# Mutating a nanobody against a bacterial cyclophilin-like domain-containing protein

The target is a bacterial cyclophilin-like domain-containing protein.

Target sequence, possibly a single domain: MKLTIGETVLTAALADNSSAKALEAKLKDGPITIQMEDYARMEKVGNLPFRLPTNDQSITTQAGDLILYLGRSFVIYYAPNSWRFTKLGHIEGVTAQELKKILGRGDVTVTLSQD

Starting nanobody, numbered sequentially along the chain: QVKLQESGGGLVQPGGSLRLSCASSVPVSSIDKMGWYRQAPGKQRELVAGIDSDSIIMYADSVKGRFTISRDDAKNTVFLQMNSLTTEDTAVYYCNADKVRDDNLYRYWGQGTQVTVSS

Modelled complex:
Amino acid sequence: MKLTIGETVLTAALADNSSAKALEAKLKDGPITIQMEDYARMEKVGNLPFRLPTNDQSITTQAGDLILYLGRSFVIYYAPNSWRFTKLGHIEGVTAQELKKILGRGDVTVTLSQD
Amino acid sequence: QVKLQESGGGLVQPGGSLRLSCASSVPVSSIDKMGWYRQAPGKQRELVAGIDSDSIIMYADSVKGRFTISRDDAKNTVFLQMNSLTTEDTAVYYCNADKVRDDNLYRYWGQGTQVTVSS
């Protein structure tokens, strides 16, 4: 899966679960653009245009983790947080510091697309 | 739209106890998740304890066995009982609430209450 943020394109590996497979199936219908807000200097959060099935587990996040929260919230973590989350995937090939710079300090628009 | 007010912070000696309170302007039974986070100077904000609408509880490993989160629906309040405090527990403690409204997630924070553990 690709994440496009301004002119930067990142690649994420999708998790092996029904939630990530459902997201992948939705991406076959075209790109998904999400308006995301910064929250607590740990995450960017926005709503998917649809709900996905959940596979919640107790997770402590790492920078680059892609999370489904409460069935519809798409979350990009750039710092640790702990709660019951569904893992959708992980952004490859970036450090926490690089990802934080790419996401920026405020609101961000992220487009999800097929590889 | 959800207002959160923390109280119960203060100065305490190592080995002491404090009880934090977070009062909600809406019924706590209507909130999907409430929690306590903390932030020490120069450190990232971190989860301390959380409780959801089904009373599922999660603690940070560093506080397990010492801290207890609880919810009182009649008082619209979430509590954090903190026992066996150490200097490593010194931080601003924030109450948070996550609420789904009209199929959208809204996240709320209190202003924070300072906890200082010092001899």

Every structure and outcome described here is computed, and none comes from a measurement.

## 1. D98->W

The mutant D98->W, in the nanobody's CDR3, is expected to be a much weaker binder than the starting design. D98 hydrogen-bonds to target Y69 and rests against it, whereas the tryptophan mutant cannot be placed reliably on the target. A large ring probably fits poorly where a short polar side chain sits. The starting design remains the current lead.

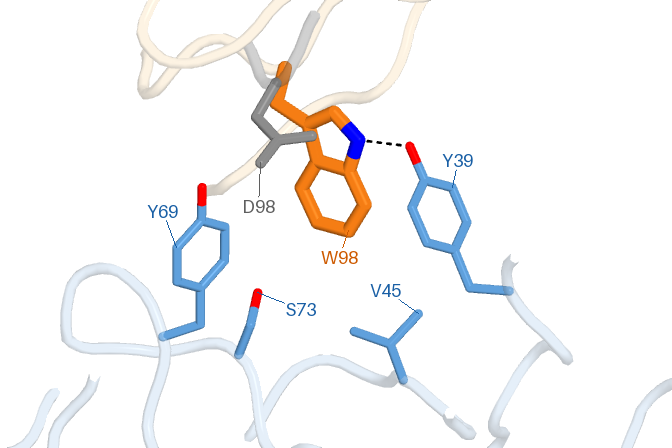
D98->W beside target Y39, V45, Y69 and S73, with the old side chain in gray, the new one in orange and target residues in blue. These views use one predicted model apiece and draw its polar contacts as dashes; the discussion ignores those that don't recur across predictions.

## 2. I51->H

With I51->H in CDR2, predicted binding is essentially unchanged, and the current lead stays. Isoleucine and histidine both only graze target W83, which suggests that this side chain contributes little to the interface. Binder I56 gains a contact with target R84, without evident benefit.

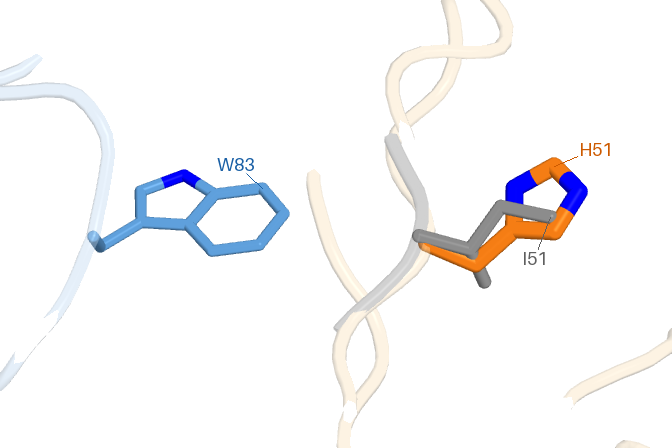
I51->H near target W83.

## 3. L105->Y

L105->Y in CDR3 is expected to give a weaker binder and is dropped. The leucine lies against target Y69 and S73, both on strands, but with tyrosine the binding arrangement becomes uncertain. The longer, rigid side chain may not fit the space that leucine fills.

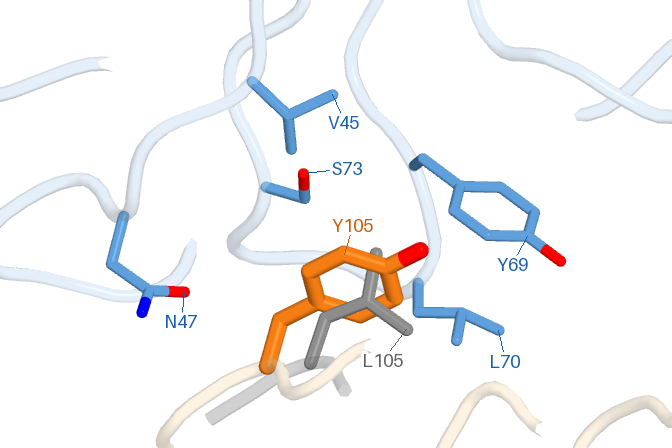
L105->Y among target V45, N47, Y69, L70 and S73.

## 4. D98->P

A much weaker binder is expected from D98->P, so aspartate stays. The mutant has no dependable modelled position on the target. Proline cannot reproduce the aspartate's hydrogen bond to target Y69, and it may also distort the base of CDR3. Together with the tryptophan result, this suggests a need for a short hydrogen-bond acceptor here.

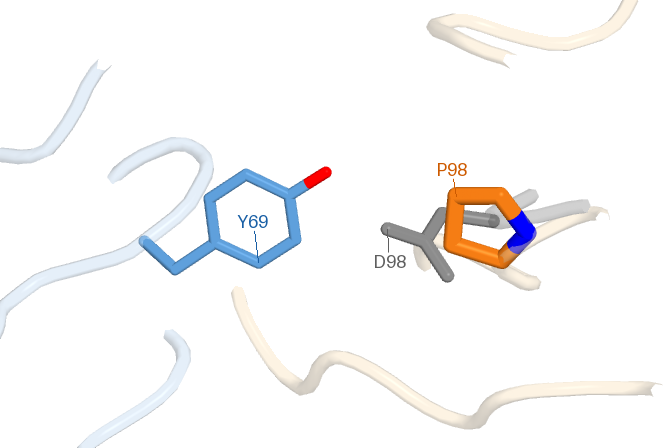
D98->P near target Y69, with the mutant laid onto the earlier design's pose.

## 5. R107->I

The CDR3 mutant R107->I is expected to be a stronger binder and becomes the current lead. Arginine leans on target Y39, makes a backbone hydrogen bond with it and forms a salt bridge with target E43. Isoleucine keeps only the packing against Y39. A compact hydrophobic group may suit that aromatic ring well enough to outweigh the lost polar contacts, since salt bridges carry a cost in shedding water and immobilizing long side chains.

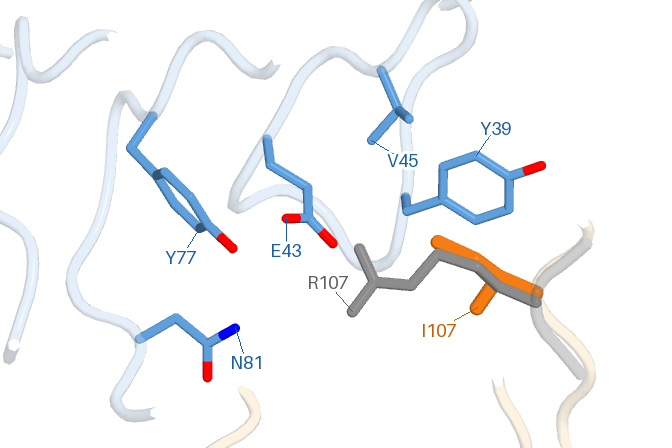
R107->I with target Y39, E43, V45, Y77 and N81.

## 6. L105->A

Adding L105->A to the current lead is expected to make a much weaker binder, and the mutation is discarded. Alanine loses the leucine's packing against target Y69 and S73, showing only a backbone hydrogen bond to target N47. Binder N104 also loses a hydrogen bond to target R72. A methyl group is probably too small to cover this surface.

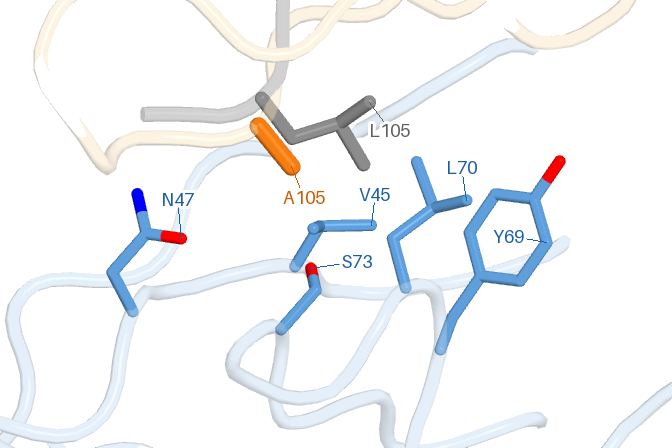
L105->A among target V45, N47, Y69, L70 and S73.

## 7. N104->S

The CDR3 mutant N104->S is expected to bind about as well as the current lead and is not adopted. Asparagine hydrogen-bonds to target N47 and R72, while the shorter serine reaches only N47. The bond to R72 therefore appears dispensable.

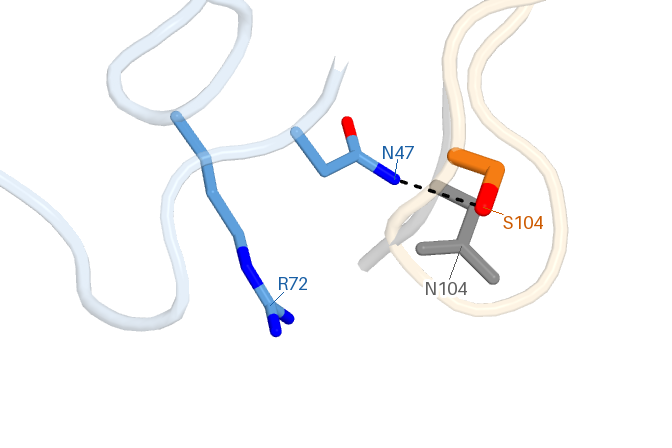
N104->S beside target N47 and R72.

## 8. L105->V

With L105->V, the nanobody is expected to be a weaker binder, so leucine is retained. Valine still meets target Y69 and S73, and adds packing against target L70 and a backbone hydrogen bond to target N47. Nearby, binder I107 gains contact with target V45, but binder D103 stops packing against target R72 and binder N104 loses its hydrogen bond to N47.

The loop may be shifting to accommodate the shorter side chain. Leucine seems to match the available space better than tyrosine, valine or alanine, with the smallest of these costing the most.

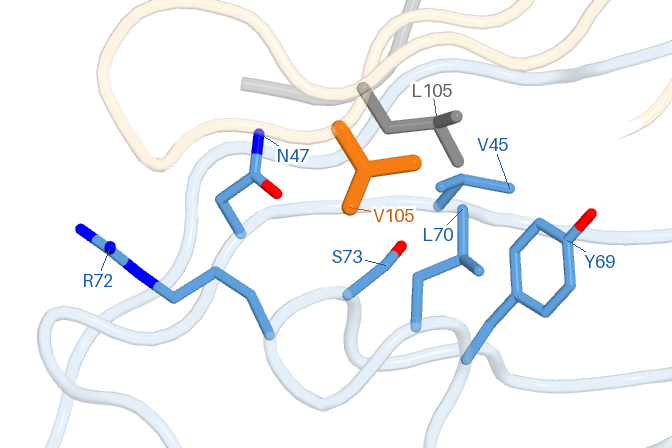
L105->V among target V45, N47, Y69, L70, R72 and S73.

## 9. D102->Y

D102->Y in CDR3 leaves predicted binding about the same and is not carried forward. The aspartate only brushes target R72, and the tyrosine finds no consistent partner. An aromatic ring presumably offers little when it does not reach the target.

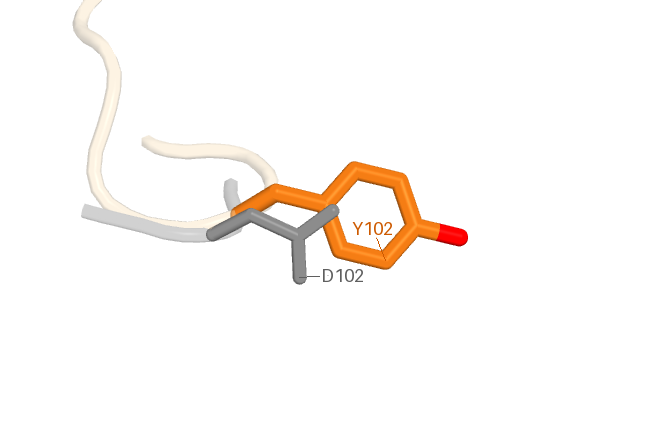
D102->Y, with no target residue close enough to be drawn.

## 10. K33->M

In CDR1, K33->M is expected to produce a much weaker binder and is rejected. Lysine lies against target W83, whereas the methionine mutant adopts no convincing bound arrangement. Methionine is similarly slender but uncharged, so the amino group may matter, perhaps through the attraction between a cation and an aromatic ring.

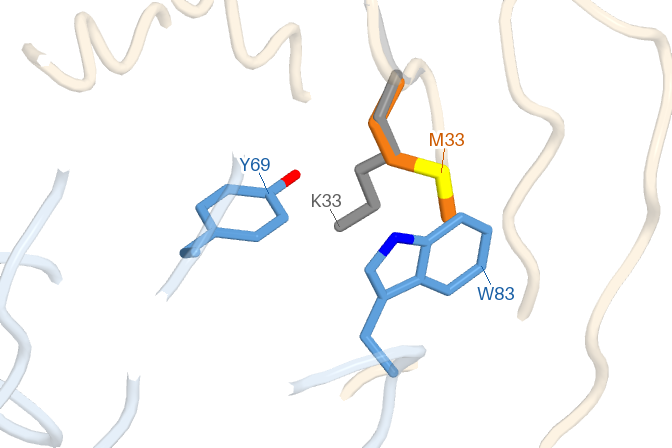
K33->M near target Y69 and W83, with the mutant laid onto the earlier design's pose.

## 11. K33->R

The mutant K33->R is expected to be a much weaker binder, leaving the current lead in place. Arginine preserves both the positive charge and the packing against target W83, so the contacts do not explain the loss. Charge alone appears insufficient, and the site may also require lysine's small tip rather than a broad guanidinium group.

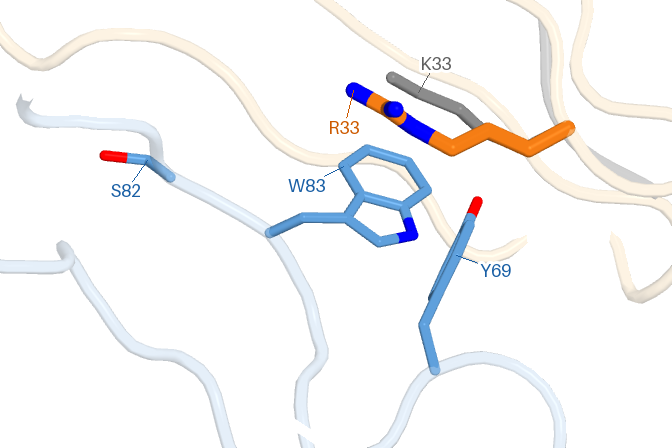
K33->R beside target Y69, S82 and W83.

## 12. D32->E

A stronger binder is expected from D32->E in CDR1, which joins R107->I in the current lead. Aspartate scarcely reaches target L70, while glutamate packs against this loop residue, and binder V100 gives up its own contact there. Because the charge is unchanged, the gain plausibly comes from the extra methylene group, which adds reach and nonpolar surface.

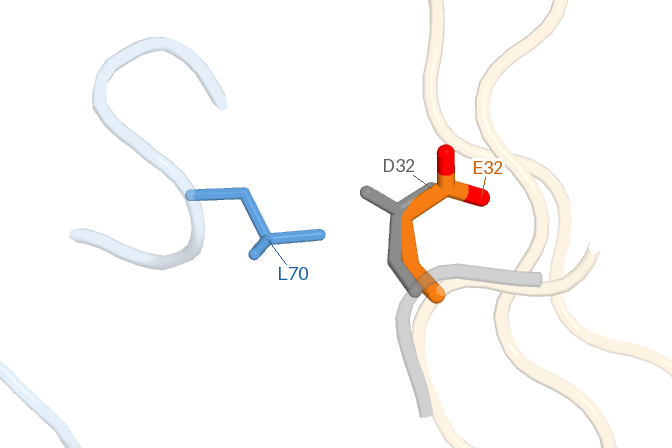
D32->E beside target L70.

## 13. N104->S

Made this time in the current lead containing E32, N104->S is expected to give neither a stronger nor a weaker binder. Here asparagine packs against target N47 and hydrogen-bonds to target R72, and serine replaces these contacts with a hydrogen bond to N47. Either small polar residue seems adequate, and asparagine stays.

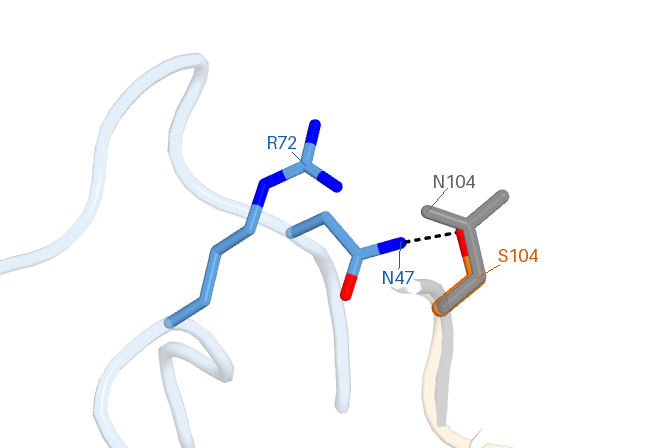
N104->S with target N47 and R72.

## 14. Y106->K

The nanobody carrying Y106->K in CDR3 is expected to be a stronger binder and takes over as the current lead. Tyrosine makes only glancing contact with target Y39, whereas lysine forms a salt bridge with target E37. Along the loop, binder D103 gains a backbone hydrogen bond to target N47, while binder N104 loses its packing against N47 and its hydrogen bond to target R72. The likely benefit is that a little-used ring gives way to a charge complementing the target, though the neighboring changes may contribute.

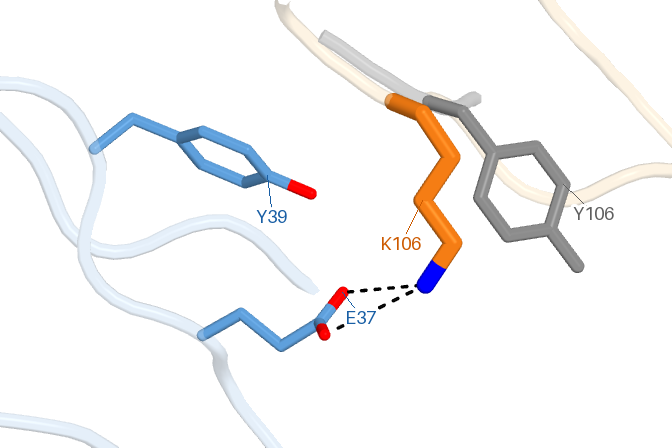
Y106->K beside target E37 and Y39.

## 15. G50->L

G50->L in CDR2 is expected to yield a much weaker binder and is set aside. Glycine hardly meets target W83, while leucine packs against it. Other contacts appear between binder K33 and target Y69, binder Y37 and target M42, and binder R45 and target A40.

However, binder Q44 leaves target P80, binder D103 loses its backbone hydrogen bond to target N47, and the salt bridge from binder K106 to target E37 breaks. Such scattered changes suggest that the added bulk pushes the whole nanobody into a less favorable position.

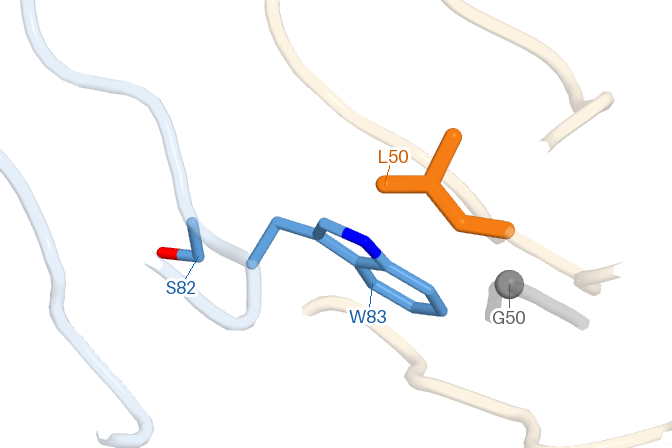
G50->L beside target S82 and W83.

## 16. M58->F

With M58->F in CDR2, a much weaker binder is expected, so methionine stays. Methionine lies across target S82 and W83, but phenylalanine touches only W83. At target N47, binder N104 gains packing while binder D103 loses its backbone hydrogen bond. A flexible chain probably follows this strand's surface more closely than a rigid ring can.

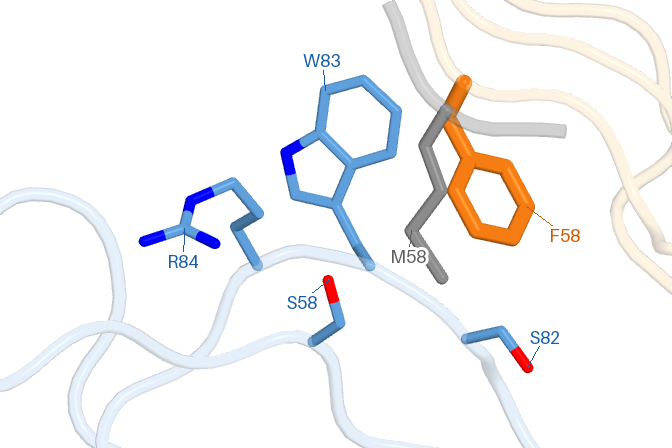
M58->F among target S58, S82, W83 and R84.

## 17. K33->F

The mutant K33->F is expected to be a much weaker binder and is not kept. Lysine's contact with target W83 gives way to a complex that cannot be modelled with confidence. Phenylalanine could in principle stack on tryptophan, but the results for methionine, arginine and phenylalanine together suggest that the site needs both lysine's shape and its charge.

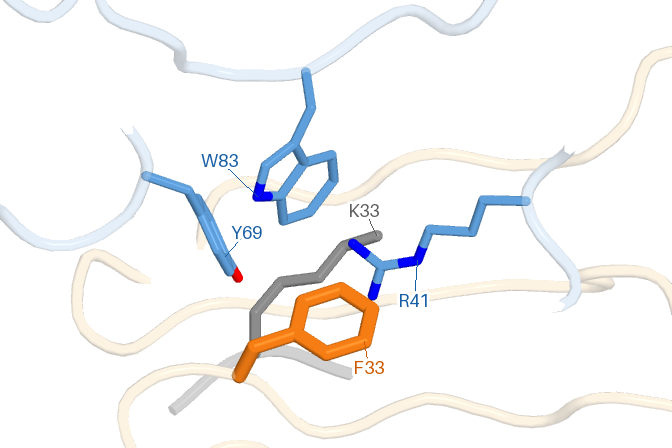
K33->F near target R41, Y69 and W83.

## 18. G50->E

G50->E is expected to make the nanobody a much weaker binder, and the current lead stands. Glycine sits just within reach of target W83, and with glutamate no reliable binding mode emerges. Since a hydrophobic and a charged replacement both fare badly, lack of room is the simplest inference.

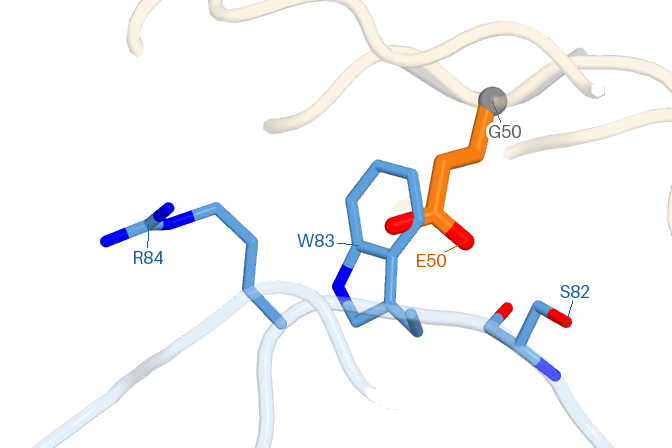
G50->E near target S82, W83 and R84, with the mutant laid onto the earlier design's pose.

## The final design and what the target favors

The best design overall carries D32->E + Y106->K + R107->I. It is expected to be a much stronger binder than the starting nanobody, and its interface is predicted with confidence.

Final sequence: QVKLQESGGGLVQPGGSLRLSCASSVPVSSIEKMGWYRQAPGKQRELVAGIDSDSIIMYADSVKGRFTISRDDAKNTVFLQMNSLTTEDTAVYYCNADKVRDDNLKIYWGQGTQVTVSS

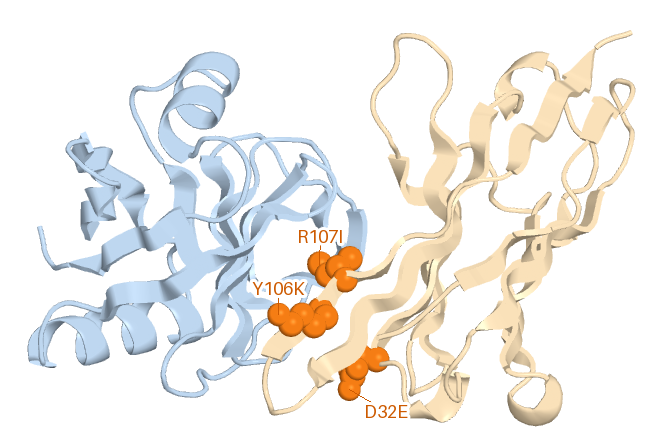
The whole final complex, with the target in pale blue, the binder in pale orange and the side chains that differ from the start as orange spheres.

Around target Y69, the predictions favor a short hydrogen-bonding aspartate at binder position 98 and a leucine at 105, which also covers target V45 and S73. Around target W83, they favor lysine at binder position 33, flexible methionine at 58 and glycine at 50. These positions appear to carry the interface, since every replacement tried there weakens predicted binding. In support, binder D103 forms a salt bridge with target R72, and framework residues Y37, Q44, R45, L47 and W109 meet target N81, P80, M42, S82 and A40, respectively.

The predicted gains come from matching other side chains to their neighbors: a longer acid at binder position 32 to reach target L70, a positive charge at 106 to pair with target E37, and a compact hydrophobic group at 107 against target Y39. Binder positions 51, 102 and 104 are indifferent to the mutations tried.

The predictions argue against adding bulk at binder position 50, shortening L105, putting proline at 98 or placing aromatic rings at 33, 58, 98 or 105. Even the conservative exchange of lysine for arginine at 33 is disfavored.